User: The target is a flavodoxin-like domain-containing protein from Eubacteriales.

Target sequence: MINKIGIVYASKTGHCKKIAKAIGKTLNIEPKNIKDNSSLEDMDLLFIVSGIYGGESLPEVLKFAENLDKNNVKKVALITSSTSKKKGQGNLLKILEEKNIQVVDELLSQGSFLIMKFGHPNRQDIKEVDDFAIRIRKELGV

Starting nanobody, numbered sequentially: QVQLVESGGGLVQAEGSLRLSCLVSGDGSLNYVAGWYRQAPGKQREFVARILADGSAYYADSVRGRFTISKDNSKKTLYLQMGSLQPEDTAVYYCRLLAYGEYWGQGTQVTVSS

In silico complex, binder last:
Amino acid sequence: MINKIGIVYASKTGHCKKIAKAIGKTLNIEPKNIKDNSSLEDMDLLFIVSGIYGGESLPEVLKFAENLDKNNVKKVALITSSTSKKKGQGNLLKILEEKNIQVVDELLSQGSFLIMKFGHPNRQDIKEVDDFAIRIRKELGV
Amino acid sequence: QVQLVESGGGLVQAEGSLRLSCLVSGDGSLNYVAGWYRQAPGKQREFVARILADGSAYYADSVRGRFTISKDNSKKTLYLQMGSLQPEDTAVYYCRLLAYGEYWGQGTQVTVSS
Repeated sequence: MINKIGIVYASKTGHCKKIAKAIGKTLNIEPKNIKDNSSLEDMDLLFIVSGIYGGESLPEVLKFAENLDKNNVKKVALITSSTSKKKGQGNLLKILEEKNIQVVDELLSQGSFLIMKFGHPNRQDIKEVDDFAIRIRKELGV
Repeated sequence: QVQLVESGGGLVQAEGSLRLSCLVSGDGSLNYVAGWYRQAPGKQREFVARILADGSAYYADSVRGRFTISKDNSKKTLYLQMGSLQPEDTAVYYCRLLAYGEYWGQGTQVTVSS
């Protein structure tokens, strides 16, 4: 299949689920919860939407990445929910690099698991992730 | 600790050329995703170009064919070669590094006169 795009998410608070559903609507792709054990095959691009909790990637996201294969997923774009918008998913990047799966970009999106950051994702956050998803899809030469 | 310092901006006539440089110092490296953004007066910061770990390059439609992004890992320097410059390319240009965090330079001014 040419230009096959997937979206997976992991969400403790519903924040990343909302982000994944928003870009899923924009791209006309049904996002899948990482917990649903869905198989991925022949993905040209996979969006991984997940957050940082306690300064770390979720263990289930790291385990998912360790089970990826460059023959099944060629490229990954990360949308990382973070309270500071400064910290990315370093361990996830390392796993993908070790598997020779190319990370094309990472967008840091505002997280909402601190009380002063409550109310995210708002309209600005959603526009930001939509613009990111559209740009990355266009870069694949659709 | 990662620091990014842009240089190479200035005033140039339309159809002219400039080369921007971004020096990565401290613990940073160009083994990940690096790129250039710009912000014109009164406008939002916009994507210009990005280079991936494997050297693959991506460009905004407005600069494709005129700008070339490159890097030199031994010098820890990211480049943007800008050709066929037009007045609408006038902006502050920022380099961006994704390396277990997101880092930005302070920017360098590019002004293209008609």

Model: Every structure and every effect on binding here is a computational prediction, not a measurement.

User: Claim: the Y32K variant binds better than the starting design. Agree or disagree?

Model: Agree, it is predicted to bind far better. In CDR1, tyrosine rests against the target's E97, whereas lysine forms a salt bridge with it, likely a better match for that acidic helix residue. The binder's Q44 also gains a hydrogen bond to target Q124. Y32K is carried forward.

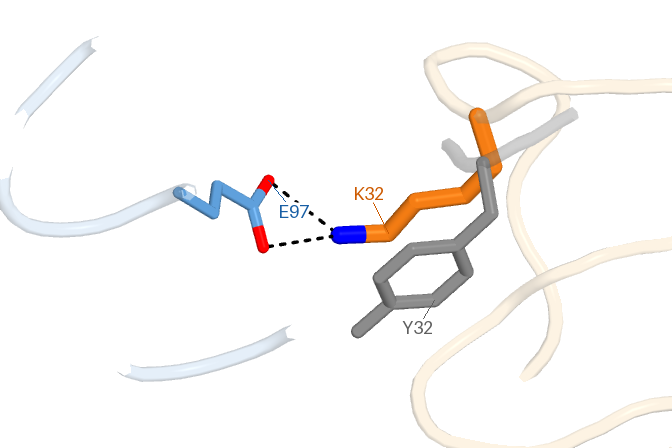
Y32K beside target E97, with the old side chain gray, the new one orange and target residues blue. Throughout, dashed lines are the polar contacts of just the one model drawn; the discussion ignores those that don't recur across predictions.

User: Does R50K+Y58W weaken binding?

Model: Yes, in the prediction it does. In CDR2, lysine keeps arginine's salt bridges to target D105 and E139 but stops packing against D105. Tryptophan lies against E139 as tyrosine does, and the binder's Q44 loses its hydrogen bond. Neither change can be blamed individually.

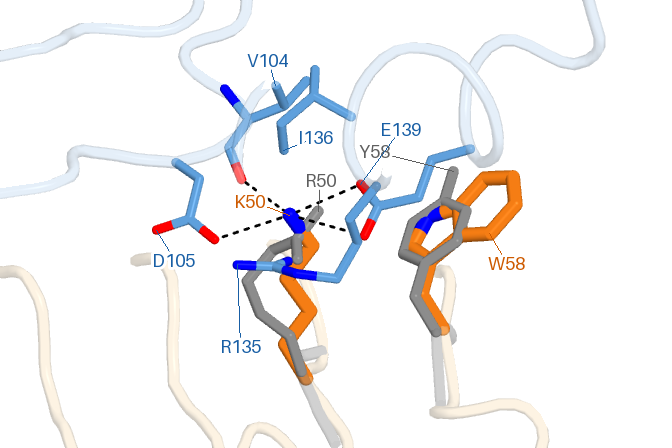
R50K+Y58W with target V104, D105, R135 and E139.

User: Is the E102Q variant a poorer binder than the running best?

Model: No, it is predicted to be better, and the change stays. This CDR3 residue still touches target L108 and now hydrogen-bonds to the backbone of E106. Glutamine's amide can donate that bond, and removing a negative charge near E106 probably helps too.

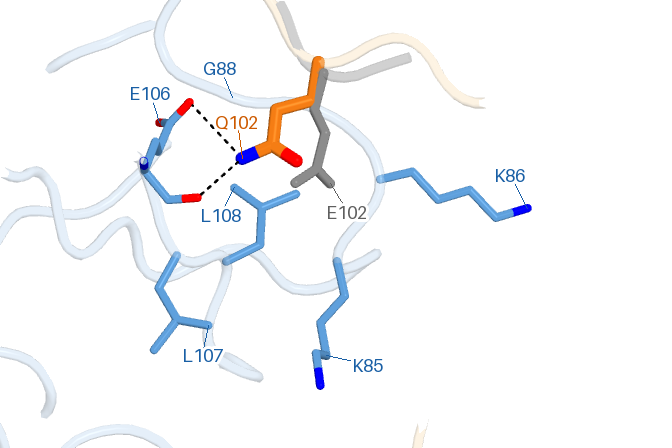
E102Q with target E106 and L108.

User: Claim: Y58K+R96I improves on the running best. Agree or disagree?

Model: Disagree; predicted binding is far worse. Lysine at 58 still lies against target E139. In CDR3, however, R96 makes a salt bridge to target D105 and a hydrogen bond to the E106 backbone, and isoleucine makes neither. That loss is the likelier cause, though the changes come together.

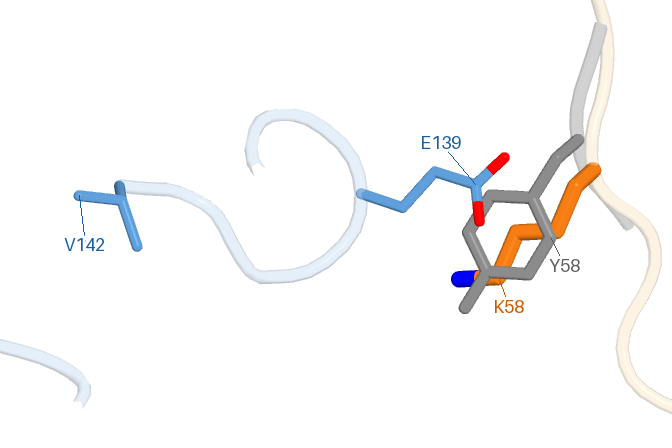
Y58K with target E139 and V142.

User: Does R96P weaken binding?

Model: Yes, sharply, according to the prediction. The variant cannot be placed reliably on the target. Proline cannot reproduce arginine's bonds to target D105 and E106, and it may also distort the base of CDR3.

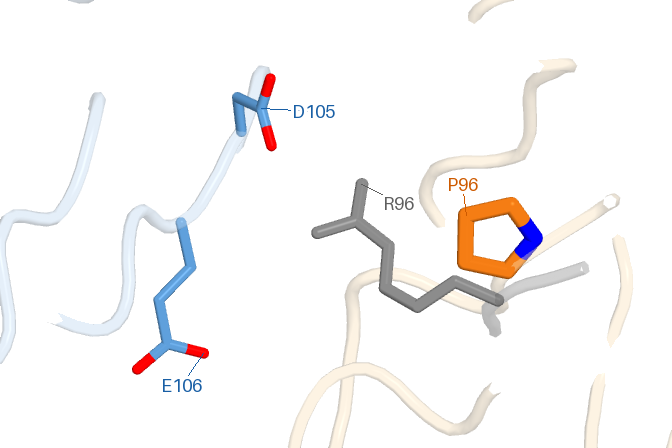
R96P with target D105 and E106.

User: Is R96N a poorer binder than the running best?

Model: Yes, a far poorer one is predicted. Asparagine is polar but short and uncharged, and it holds no lasting contact with the target. The binder's Y37 picks up a hydrogen bond to target D105, apparently a poor substitute for arginine's salt bridge.

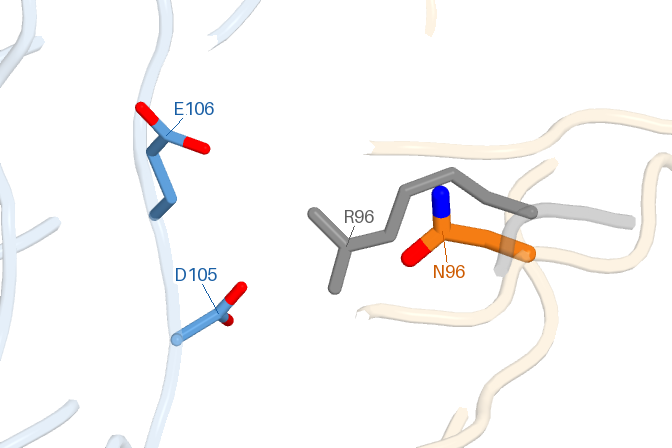
R96N with target D105 and E106.

User: Claim: V33A+G101N binds better than the running best. Agree or disagree?

Model: Disagree; it is predicted to bind far worse, with no dependable binding arrangement. In the running best, V33 in CDR1 only grazes target V103 and V104, and G101 in CDR3 grazes G90 and L93. Such light contacts don't explain the drop or show which change causes it.

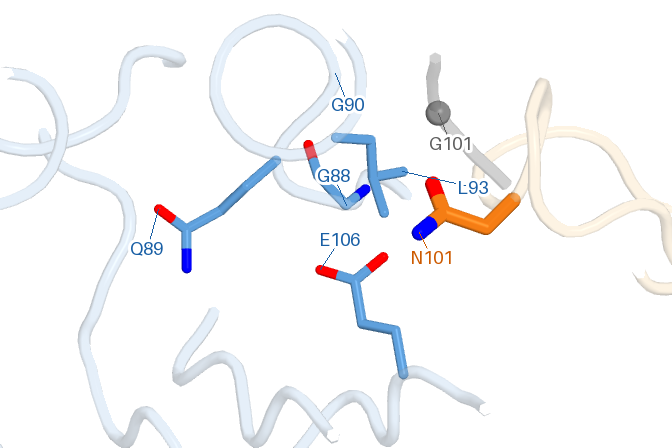
G101N with target G90 and L93, the variant laid onto the earlier design's pose.

User: Does D54R weaken binding?

Model: Yes, the predicted loss is large. The CDR2 aspartate just brushes the target's Q102. With arginine, the nanobody sits differently and position 54 has no stable partner. The extra length or reversed charge may be responsible, but the contacts don't settle it.

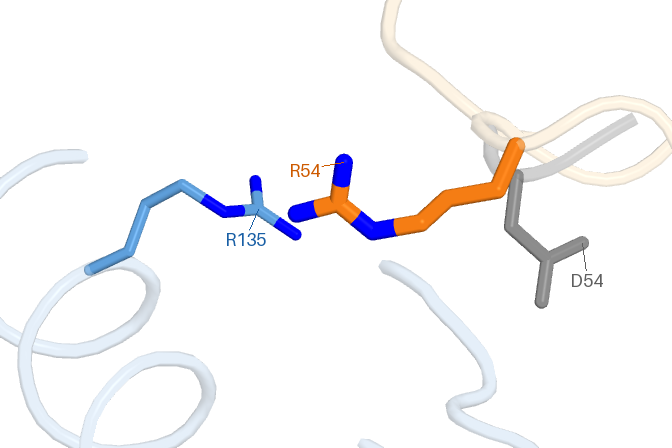
D54R with target R135, the old binder laid onto the new pose.

User: Is R50K+G101E a poorer binder than the running best?

Model: No, it is predicted to be better, so both changes are kept. Glutamate at 101 reaches target K87 for a salt bridge that glycine cannot make. K50 retains the bridges to target D105 and E139 and the hydrogen bond to the V104 backbone. The binder's Y100 also gains a backbone hydrogen bond with target G90. The new charge pair plausibly helps, but neither change is tested alone.

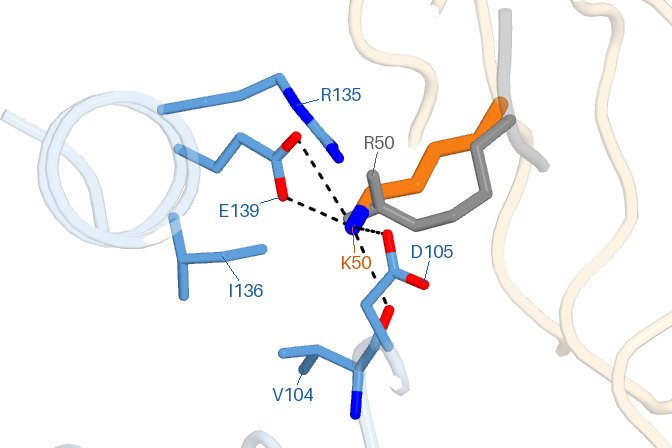
R50K with target V104, D105, R135 and E139.

User: Claim: K32Y+K50R beats the running best. Agree or disagree?

Model: Disagree; restoring these starting residues is predicted to be far worse. Y32 hydrogen-bonds to target E97 but gives up the salt bridge, and the binder's Y100 loses its own bond to E97. R50 keeps lysine's polar partners. The earlier gain from Y32K alone suggests position 32 accounts for much of the loss.

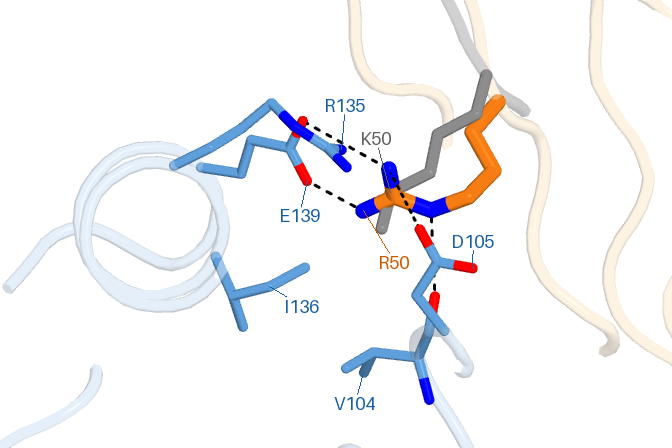
K50R with target V104, D105, R135 and E139.

User: Does D54S+L98Y weaken binding?

Model: Yes, predicted binding falls steeply, and no trustworthy placement emerges. In the running best, D54 hardly meets target Q102, while L98 in CDR3 nestles against target D105 and E106. A bulkier ring might disturb that fit, but this pair cannot separate the two effects.

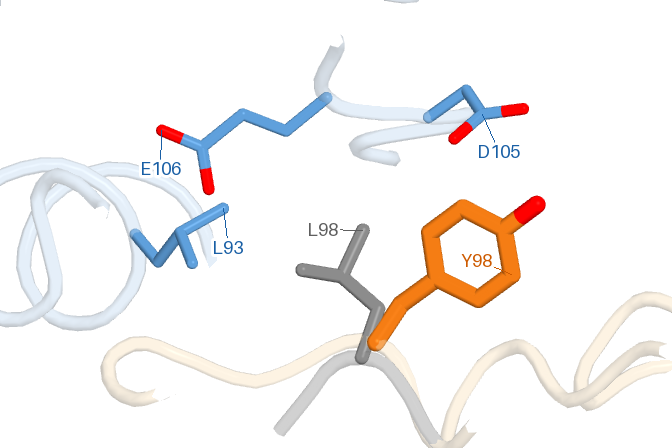
L98Y with target L93, D105 and E106, the variant laid onto the earlier design's pose.

User: Is R96Y a poorer binder than the running best?

Model: Yes, it is predicted to be poorer. Tyrosine hydrogen-bonds to target D105, but the salt bridge and the bond to the E106 backbone are gone. Along with the other replacements at 96, this suggests the site wants both reach and positive charge.

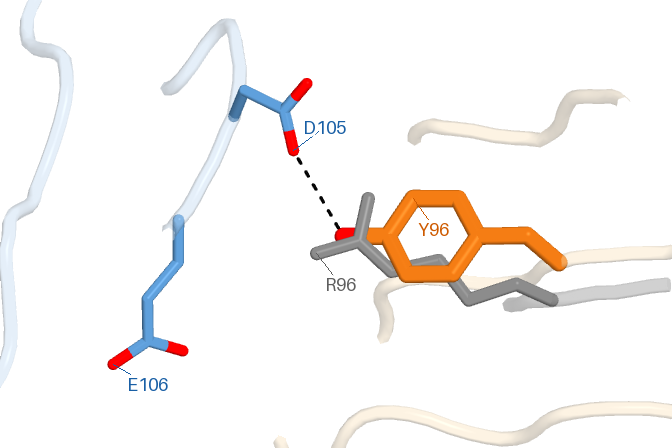
R96Y with target D105 and E106.

User: Claim: Q102M binds better than the running best. Agree or disagree?

Model: Disagree; it is predicted to be about equal, so glutamine stays. Methionine gives up the hydrogen bonds to target E106 but lies against both E106 and L108. Packing by a similarly long, neutral side chain seems to compensate.

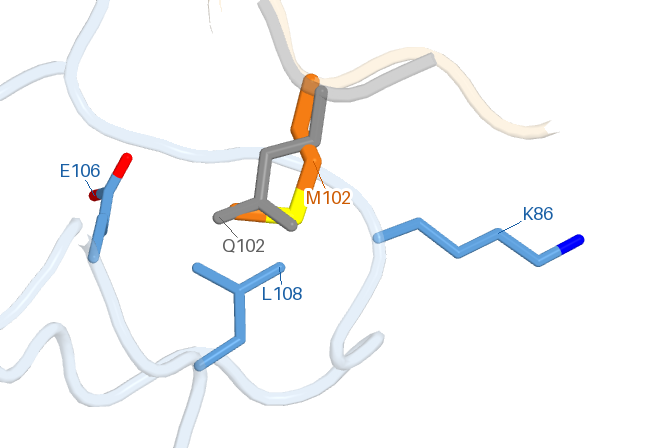
Q102M with target K86, E106 and L108.

User: Does Q102S weaken binding?

Model: Yes, it is predicted to. Serine only skims target K86 and E106, losing glutamine's hydrogen bonds and its contact with L108. Since methionine is tolerated, length appears to matter more here than polarity.

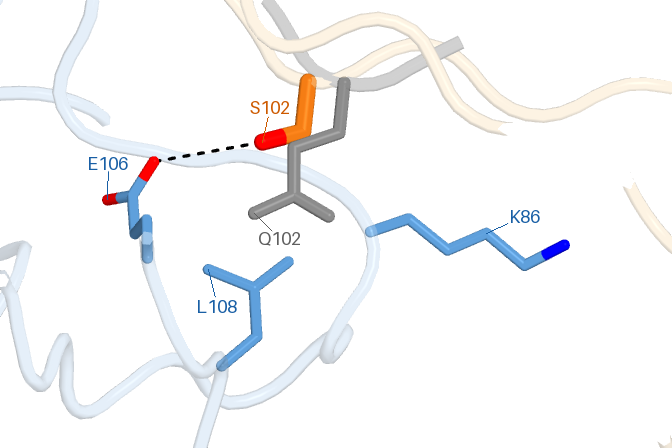
Q102S with target K86, E106 and L108.

User: Is L98Y alone a poorer binder than the running best?

Model: Yes, the prediction is poorer. Tyrosine keeps leucine's partners, adds target L93 and V103, and hydrogen-bonds to E106. Yet the binder's V33, Q44 and Y100 lose contacts with target V104, Q124 and G90, respectively, so the ring may be nudging the interface apart. The steeper predicted drop for D54S+L98Y hints that serine adds a cost of its own.

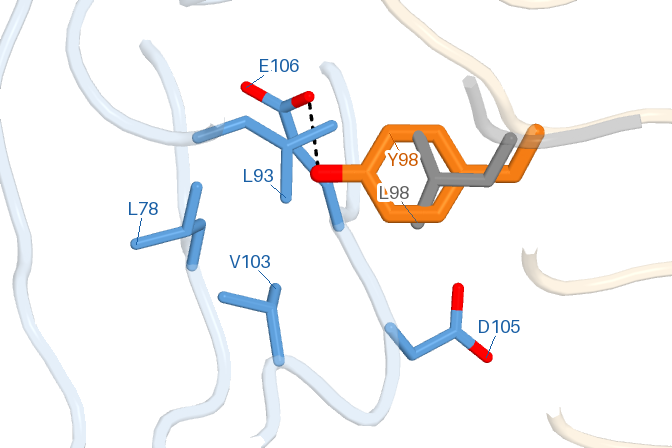
L98Y with target L93, V103, D105 and E106.

User: Claim: L52N binds better than the running best. Agree or disagree?

Model: Disagree; it is predicted to bind far worse. Leucine in CDR2 rests on target V104, while asparagine finds no consistent contact, and the binder's V33 loses V104 as well. A polar amide is probably ill suited to this small hydrophobic cluster.

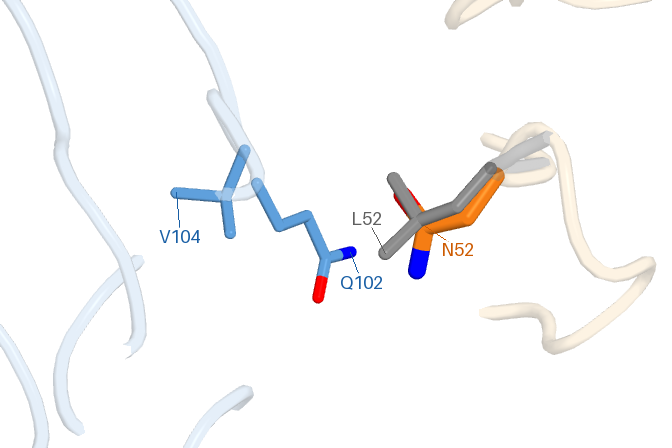
L52N with target Q102 and V104.

User: Does D54N+A99S weaken binding?

Model: No, predicted binding looks unaffected, and the running best stands. Position 54 still just brushes target Q102, and position 99 in CDR3 still grazes target L93. Both changes roughly preserve size, which may be why they are tolerated.

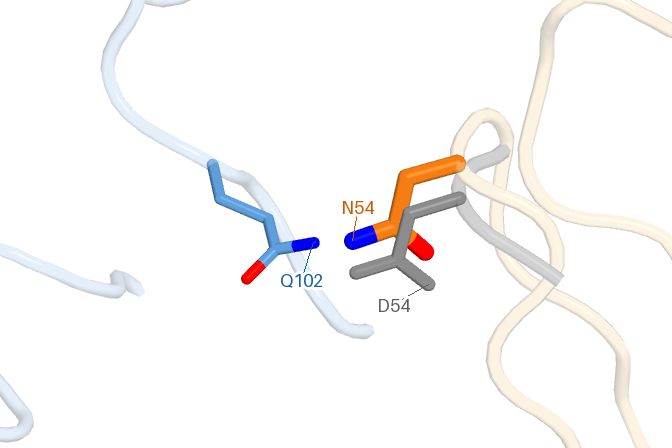
D54N with target Q102.

User: Which design is best overall, and what does this target want?

Model: The best carries Y32K+R50K+G101E+E102Q and is predicted to bind far better than the start, with a confidently modelled interface.

Its sequence: QVQLVESGGGLVQAEGSLRLSCLVSGDGSLNKVAGWYRQAPGKQREFVAKILADGSAYYADSVRGRFTISKDNSKKTLYLQMGSLQPEDTAVYYCRLLAYEQYWGQGTQVTVSS

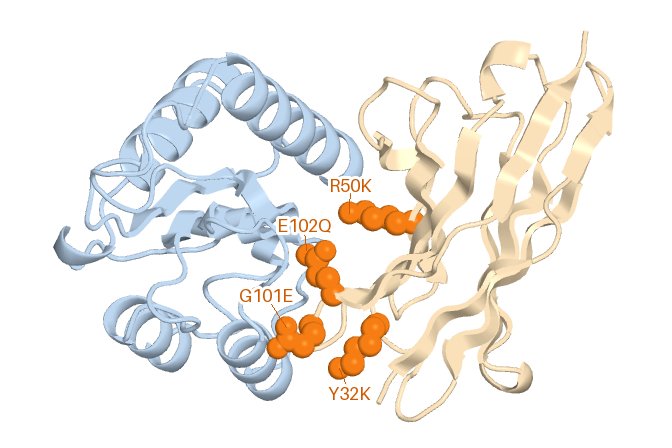
The whole final complex, target pale blue and binder pale orange, with side chains that differ from the start as orange spheres.

The predictions favor long, positive side chains facing the target's acidic residues: K32 for E97, R96 for D105 and the E106 backbone, and a basic residue at 50 for D105 and E139. Binder E101 pairs with target K87, though its benefit appears only together with R50K.

They also favor leucine at 52 against target V104, leucine at 98 against D105 and E106, and a long neutral residue at 102, glutamine or methionine, reaching L108. Binder Y100 spans target G90, L93, K94 and E97, although it is never varied.

The changes to avoid are replacing R96, shortening 102 to serine, or placing asparagine at 52, arginine at 54 or tyrosine at 98. An added contact is not expected to help when it costs others nearby.